Designing an antibody Fv against a helix-turn-helix regulator

The target is a helix-turn-helix transcriptional regulator from Limosilactobacillus mucosae.

Target sequence: MKRARLRQERLERGMSYQDVANELGISSVYVRKIESGDRNPGFVTALRFGNLFGVGAKELFPDIFLQAYDTKRTKKGEKNGKR

Starting Fv, numbered sequentially along each chain: VH: QVQLPESGPRLVKPSETLSLTCSVSGESISSDDGKFTWIRQHPGKGLEWIGNIFGDGTTNYSPSLKTRLTISIDTSKNQFYLRLNSATAADTAVYYCARDSRIPFGGGLSTDAMGVWGQGTTVTVSS VL: DIVMTQSPLSLPVTPGEPASISCRSSQSYLYDLGLLVNDWYLQKPGQSPQLLIYLASNRLSGVPDRFSGSGSGTYFTLKISRVEAEDVGVYYCMQMLQFPLTFGQGTKVEIK

Every structure and binding outcome here comes from computational prediction, and none has been measured.

1. Q: In the starting template, VH Leu109 rests against target Phe43 and Ala68, and VL Leu33 against Phe43 and Phe65. Is the interaction likely to be reinforced by mutating both leucines to phenylalanine? A: No, it is likely left as is, and the template stays. VH Phe109 meets target Gly42, Phe43, Ile64 and Phe65, while VL Phe33 meets Phe43, Leu47, Lys58 and Phe65. The rings reach further, but leucine may already cover this hydrophobic patch adequately.

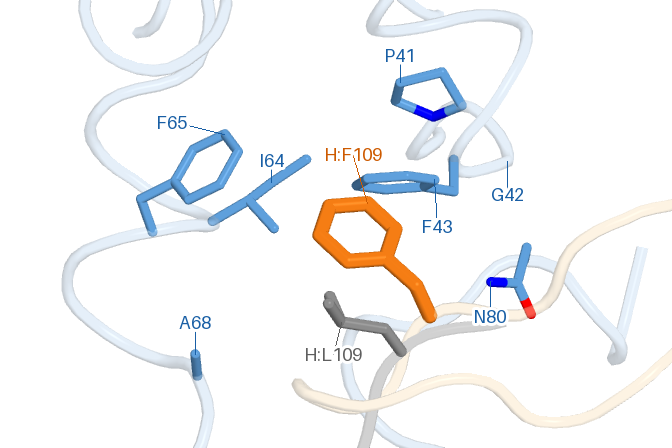
VH leucine 109 to phenylalanine, with the old side chain gray, the new one orange and target residues, including Phe43, Ile64 and Phe65, blue. Each close-up shows one of several predicted models, with close polar atoms joined by dashes; the description keeps to bonds found in a majority of the models.

2. Q: VL Leu35 and Asn38 make no lasting target contact. After mutating leucine 35 to threonine and asparagine 38 to valine, does the Fv bind more or less avidly? A: More avidly, the prediction suggests, and both mutations enter the template. Neither new residue holds the target, so contacts do not explain the gain. An effect on the shape of their loop, CDR-L1, is possible.

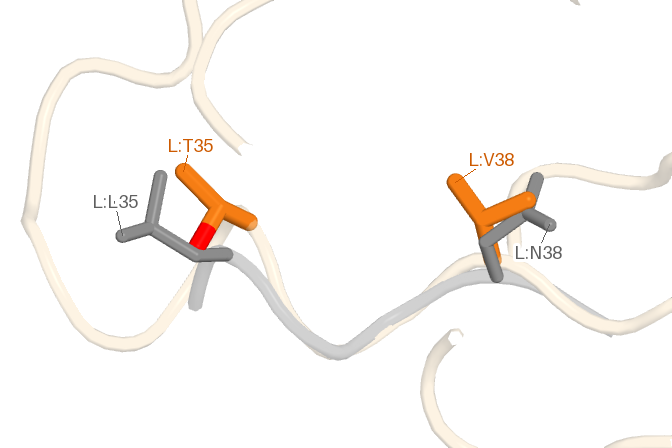
VL leucine 35 to threonine and asparagine 38 to valine, with no target residue near enough to draw.

3. Q: VH Thr58 touches target Ile26, and VL Leu55 touches target Phe43. Can a variant with threonine 58 to alanine and leucine 55 to histidine out-bind the template? A: No, it is predicted to fall short. VH Ala58 touches target Ser27 instead, VL His55 stays on Phe43, and VH Asn60 loses its hydrogen bond to the target's Gly25 backbone. Either less cover for Ile26 or a more polar neighbour for Phe43 could be responsible.

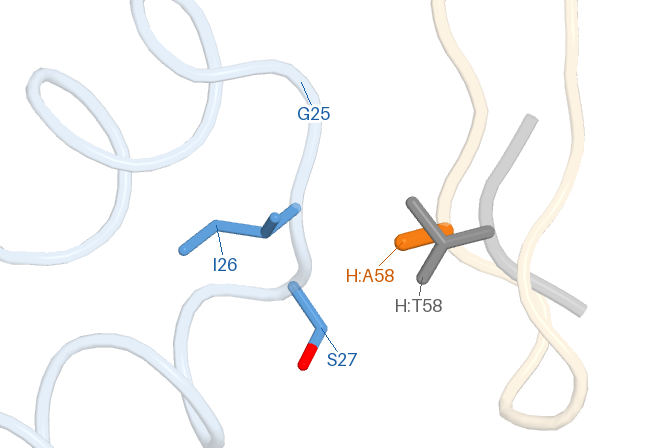
VH threonine 58 to alanine, beside target Gly25, Ile26 and Ser27.

4. Q: VH Lys35, in CDR-H1, lies near target Arg48, which is also positive. Is the interaction likely to be reinforced by lysine 35 to glutamine? A: Yes, it is predicted to be reinforced, and the mutation joins the template. VH Gln35 has no persistent target contact, so the gain probably comes from relieving charge repulsion. Elsewhere, VL Tyr29 gains target Leu47 and VL Leu33 gains Lys58, while VL Leu97 lets go of Leu47 and Arg48.

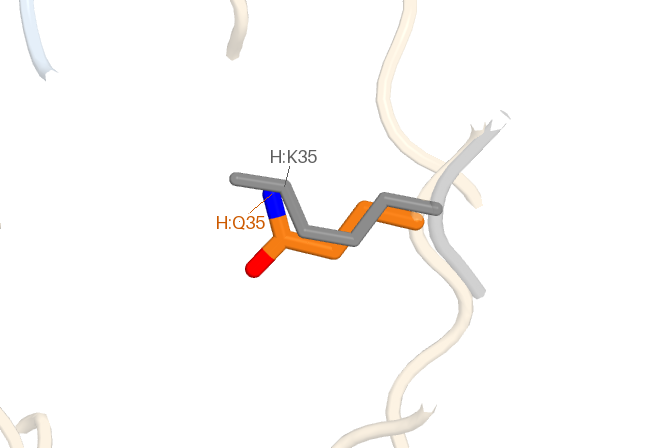
VH lysine 35 to glutamine, with no target residue within drawing range.

5. Q: VH Asp33 forms a salt bridge with target Arg39, and VL Leu97 leans on target Asn51. After aspartate 33 to tyrosine and leucine 97 to threonine, is binding more or less avid? A: Far less avid, by prediction. VH Tyr33 lies against target Tyr30 and Arg39, and VL Thr97 hydrogen-bonds through its backbone to Arg48. Losing the charge pair is a plausible cost, although the smaller, more polar threonine may share the blame.

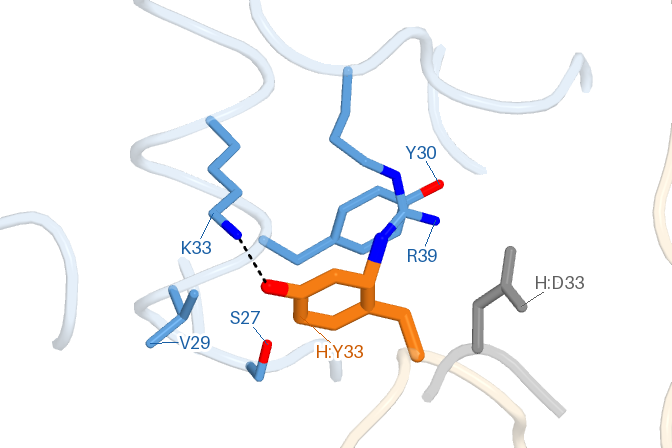
VH aspartate 33 to tyrosine, near target Tyr30, Lys33 and Arg39.

6. Q: VH Phe54 contacts target Ile26, and VL Tyr29 contacts target Leu47, Gly50 and Asn51. Can a variant with phenylalanine 54 to alanine and tyrosine 29 to leucine out-bind the template? A: No, the prediction is a tie, and the template stays. VH Ala54 touches target Ile26 and Ser27, while VL Leu29 loses contact. VH Asp32 gains a salt bridge to target Lys33, but VH Asp56 and Asn60 lose hydrogen bonds. Gains and losses may cancel.

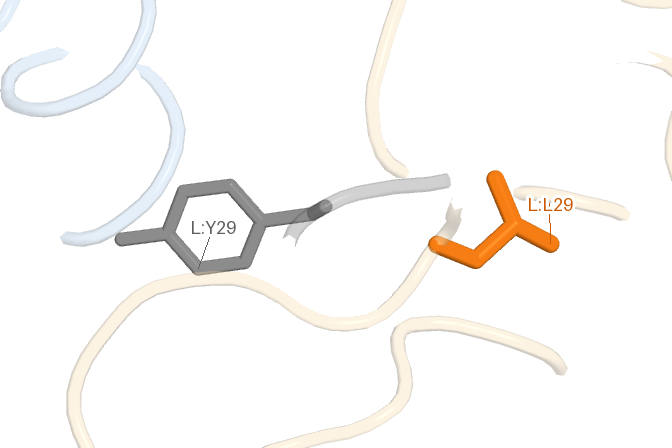
VL tyrosine 29 to leucine, with the old binder laid onto the new pose and no target residue close enough to show.

7. Q: VH Asn60, in CDR-H2, touches target Gly25 and hydrogen-bonds to its backbone. Is the interaction likely to be reinforced by asparagine 60 to valine? A: No, it is expected to be undermined. Valine still touches Gly25, but its hydrocarbon side chain cannot make the hydrogen bond, which seems to matter in this pose.

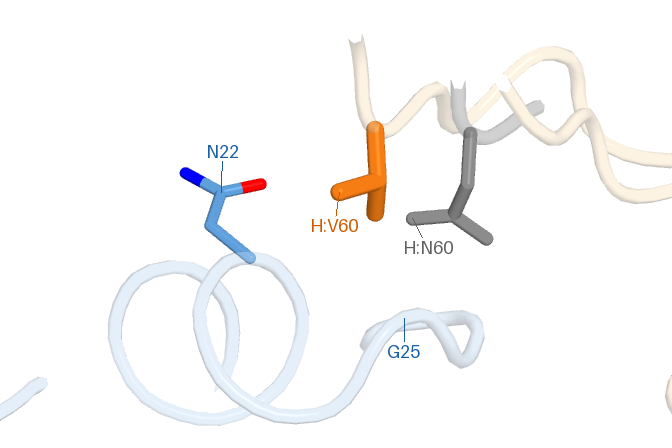
VH asparagine 60 to valine, with target Asn22 and Gly25.

8. Q: VL Leu97, in CDR-L3, sits against target Asn51. After leucine 97 to tyrosine, does the Fv bind more or less avidly? A: Less avidly, as modelled. Tyrosine touches target Leu47 and Asn51, and hydrogen-bonds to Asn51 and, through its own backbone, to Arg48. However, VL Tyr29 and Val37 lose target Leu47, and VL Leu33 loses Lys58. The larger ring may win its contacts at the expense of CDR-L1.

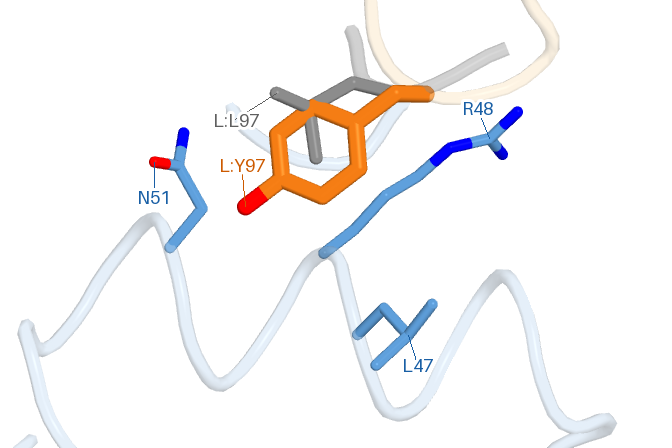
VL leucine 97 to tyrosine, beside target Leu47, Arg48 and Asn51.

9. Q: VH Thr58 rests on target Ile26, and VL Leu36 on target Phe43. Can a variant with threonine 58 to arginine and leucine 36 to methionine out-bind the template? A: No, it is predicted to fall far short. VH Arg58 spreads over target Ala21, Ile26 and Ser27 and hydrogen-bonds to Asn22, but VL Met36 leaves Phe43. VH Arg102 also nears the like-charged target Arg39. Lost hydrophobic contact and added repulsion may contribute, though neither mutation is tested alone.

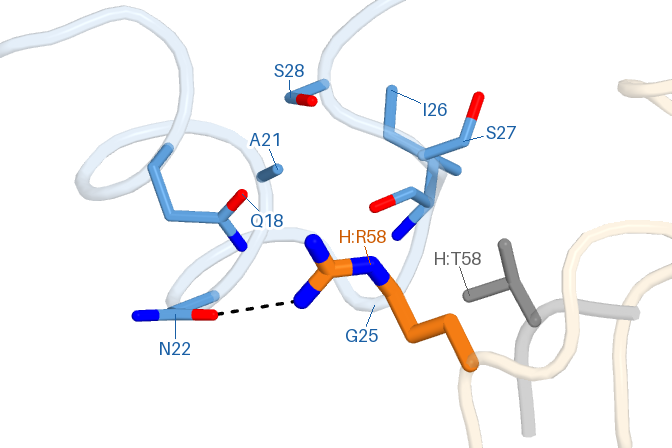
VH threonine 58 to arginine, near target Ala21, Asn22, Ile26 and Ser27.

10. Q: VL Met96, in CDR-L3, hydrogen-bonds through its backbone to target Arg48. Is the interaction likely to be reinforced by methionine 96 to tryptophan? A: No, it is predicted to be severely undermined. Tryptophan keeps that bond and reaches target Val44, yet VL Leu33 loses target Lys58 and VL Val37 loses Leu47. The rigid, bulky indole may push CDR-L1 out of place.

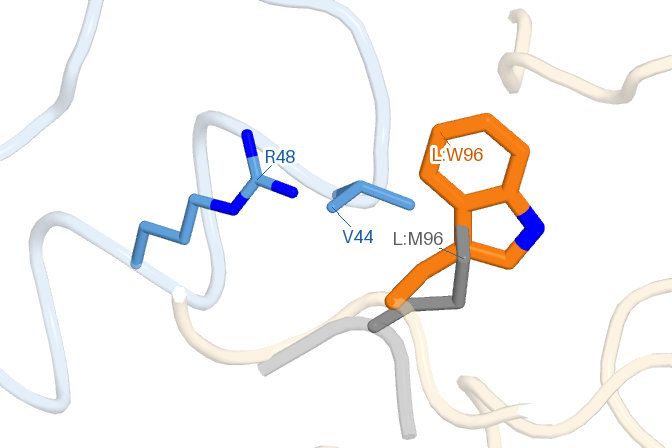
VL methionine 96 to tryptophan, with target Val44 and Arg48.

11. Q: VL Asp32, in CDR-L1, touches target Gly56 and Lys58 and hydrogen-bonds to the backbone of Ala57 and Lys58. After aspartate 32 to valine, is binding more or less avid? A: Far less avid, the calculation suggests. Valine touches target Asn51 instead, and the hydrogen bonds vanish. Target Ala57 and Lys58 begin a helix, where exposed backbone NH groups probably favor a carboxylate over a nonpolar side chain.

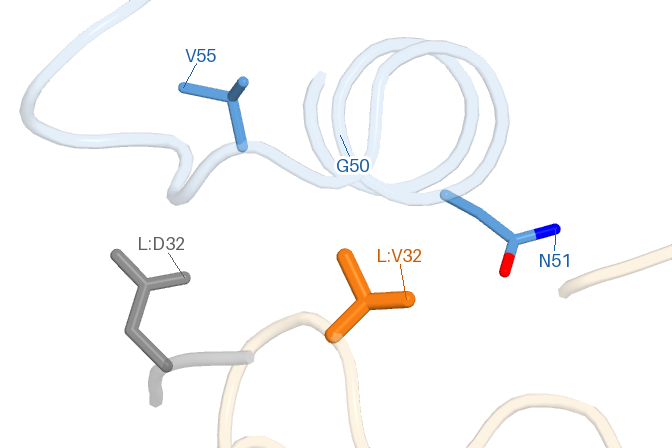
VL aspartate 32 to valine, near target Gly50, Asn51 and Val55, with the old binder laid onto the new pose.

12. Q: The template's VL Asp32 lies along target Gly56 to Lys58. Can the aspartate 32 to tyrosine variant out-bind it? A: No, it is expected to fall short. Tyrosine only grazes target Gly54, and VL Tyr29 loses target Leu47 and Asn51. A hydroxyl at the tip of a large ring apparently cannot stand in for the compact carboxylate.

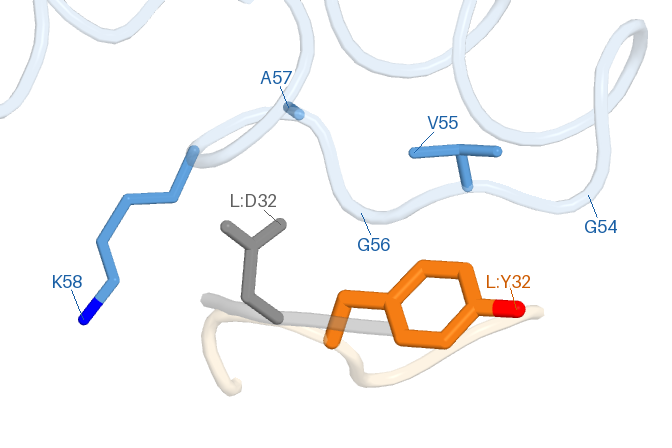
VL aspartate 32 to tyrosine, alongside target Gly54 through Lys58.

13. Q: VH Leu109 contacts target Phe43 and Phe65, and VL Tyr31 contacts target Gly54 and Val55. Is the interaction likely to be reinforced by leucine 109 to glycine with tyrosine 31 to tryptophan? A: No, the prediction has it undermined. Neither new residue keeps a stable contact. Glycine offers the aromatic patch no side chain, and tryptophan may fit the target loop poorly, so either could account for the decline.

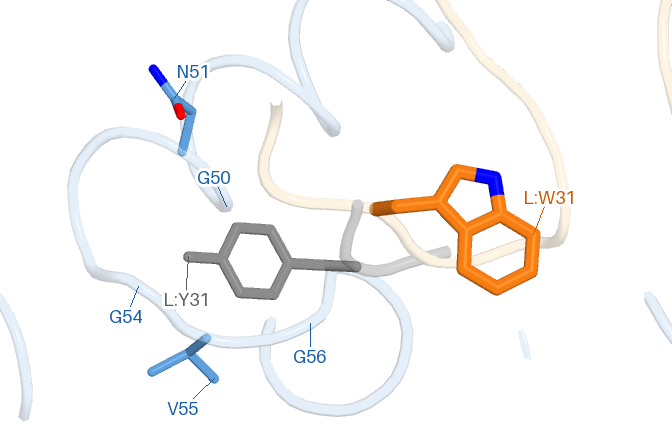
VL tyrosine 31 to tryptophan, near target Gly50, Asn51, Gly54 and Val55.

14. Q: VL Asp32 bonds to the target backbone at Ala57 and Lys58, while VL Leu101 just brushes target Arg48. After aspartate 32 to valine and leucine 101 to tyrosine, does the Fv bind more or less avidly? A: Far less avidly, by prediction. The modelled placement is too uncertain to assign contacts. The valine is already very costly alone, and the tyrosine does not rescue it.

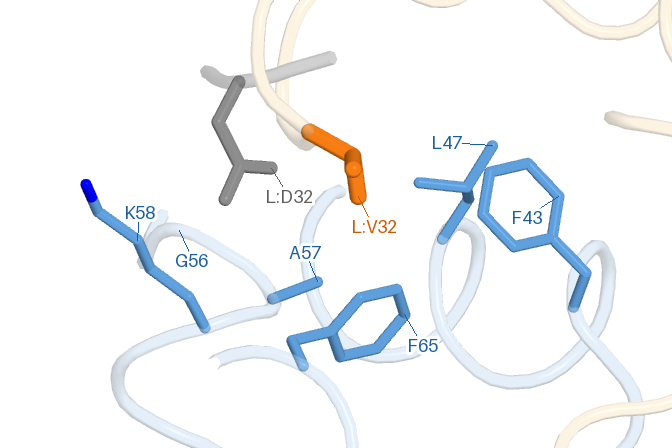
VL aspartate 32 to valine, with target residues including Gly56, Ala57 and Lys58.

15. Q: VH Asn60 bonds to the target's Gly25 backbone, and VL Leu36 touches target Phe43. Can a variant with asparagine 60 to glycine and leucine 36 to isoleucine out-bind the template? A: No, its computed binding falls short. Both positions lose contact and the Fv shifts, breaking the hydrogen bond from VH Asp56 to target Ser27. Losing the Gly25 bond may hurt as in trial 7, but the isoleucine could also contribute.

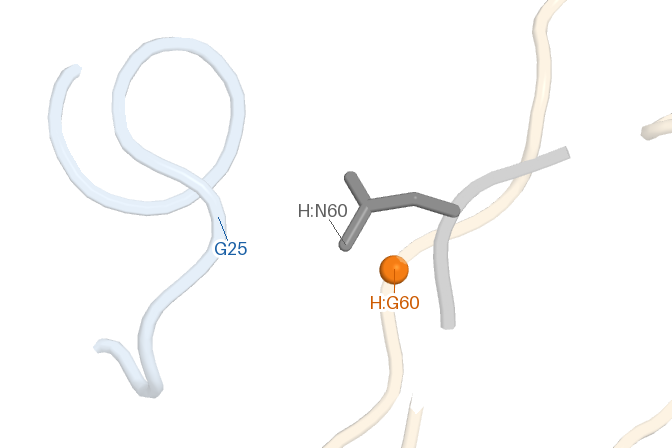
VH asparagine 60 to glycine, beside target Gly25.

16. Q: VL Asp32 accepts hydrogen bonds from the target backbone at Ala57 and Lys58. Is the interaction likely to be reinforced by aspartate 32 to asparagine? A: No, it is expected to be greatly undermined. Asparagine only skims target Leu47, Gly56 and Ala57, and those bonds disappear. Since the two side chains are nearly the same size, the negative charge and paired acceptor oxygens are probably what count.

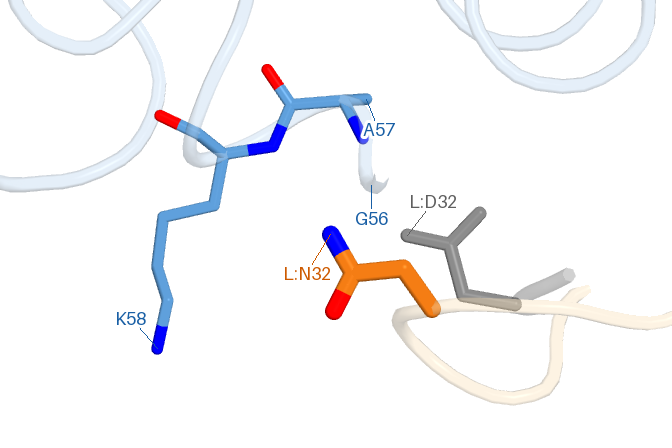
VL aspartate 32 to asparagine, with target Gly56, Ala57 and Lys58.

17. Q: VH Thr111 lightly touches target Phe43 and Val44, and VL Asp32 engages target Gly56 to Lys58. After threonine 111 to glycine and aspartate 32 to phenylalanine, is binding more or less avid? A: Far less avid, as modelled. Neither new residue stays in contact, the Fv moves, and VL Leu33 loses target Lys58 and Phe65. Removing the carboxylate is the likeliest cause, though glycine may also loosen CDR-H3.

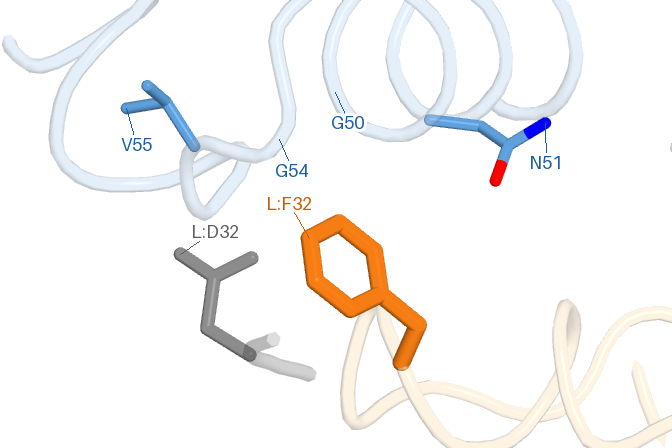
VL aspartate 32 to phenylalanine, near target Gly50, Asn51, Gly54 and Val55, with the old binder laid onto the new pose.

18. Q: VH Phe54 rests on target Ile26, and VH Asp112, in CDR-H3, grazes target Val44. Can a variant with phenylalanine 54 to alanine and aspartate 112 to glutamate out-bind the template? A: Yes, it is predicted to, and it becomes the template. VH Glu112 hydrogen-bonds to the target backbone from Gly42 to Thr45 and to the Thr45 side chain, while VH Ala54 touches target Ile26 and Ser27. The pose shifts: as in trial 6, VH Asp32 gains a salt bridge to target Lys33, and VH Asp56 and Asn60 lose their bonds to target Ser27 and Gly25. Glutamate's extra length plausibly lets it cap the start of a helix, but neither mutation is tested alone.

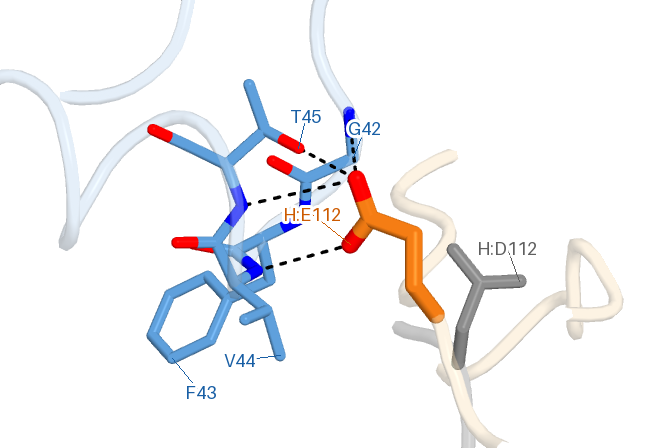
VH aspartate 112 to glutamate, with target Gly42, Phe43, Val44 and Thr45.

The best design overall carries VH lysine 35 to glutamine, phenylalanine 54 to alanine and aspartate 112 to glutamate, plus VL leucine 35 to threonine and asparagine 38 to valine. It is predicted to bind far better than the starting Fv, through a confidently modelled interface.

Final sequence: VH: QVQLPESGPRLVKPSETLSLTCSVSGESISSDDGQFTWIRQHPGKGLEWIGNIAGDGTTNYSPSLKTRLTISIDTSKNQFYLRLNSATAADTAVYYCARDSRIPFGGGLSTEAMGVWGQGTTVTVSS VL: DIVMTQSPLSLPVTPGEPASISCRSSQSYLYDLGTLVVDWYLQKPGQSPQLLIYLASNRLSGVPDRFSGSGSGTYFTLKISRVEAEDVGVYYCMQMLQFPLTFGQGTKVEIK

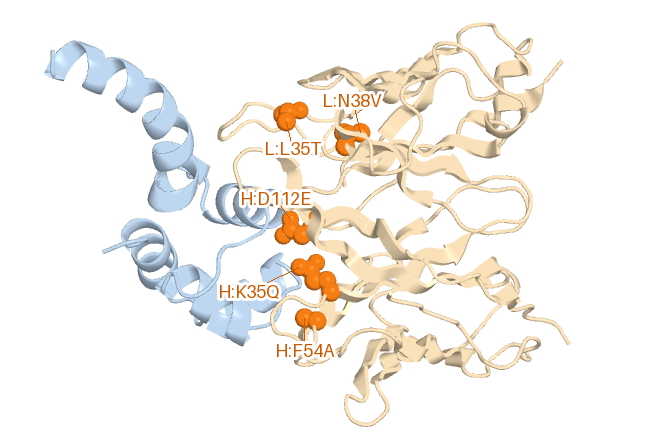
The whole final complex, with the target pale blue, the binder pale orange and side chains that differ from the start as orange spheres.

The predictions favor acidic side chains where the target's helices begin: aspartate at VL 32 near target Ala57, and glutamate at VH 112 near target Phe43. Every replacement tried for VL Asp32 fares worse, although in the final pose it touches target Gly56 and Ala57 without the earlier hydrogen bonds. VH Asp32 and Asp33 supply salt bridges to the target's basic patch at Lys33 and Arg39, and neutral glutamine is preferred to lysine at VH 35.

The favored design also keeps hydrophobic cover, with VH Phe105, VL Leu33 and VL Leu55 on target Phe43, and VL Leu97 and Phe99 around target Arg48. Small side chains, VH Ala54 and Thr58, lie against target Ile26. The predictions argue against large aromatics at VL 96 and 97, and against giving up a hydrogen bond to the target backbone without compensation. Extra bulk can add local contacts and still weaken predicted binding.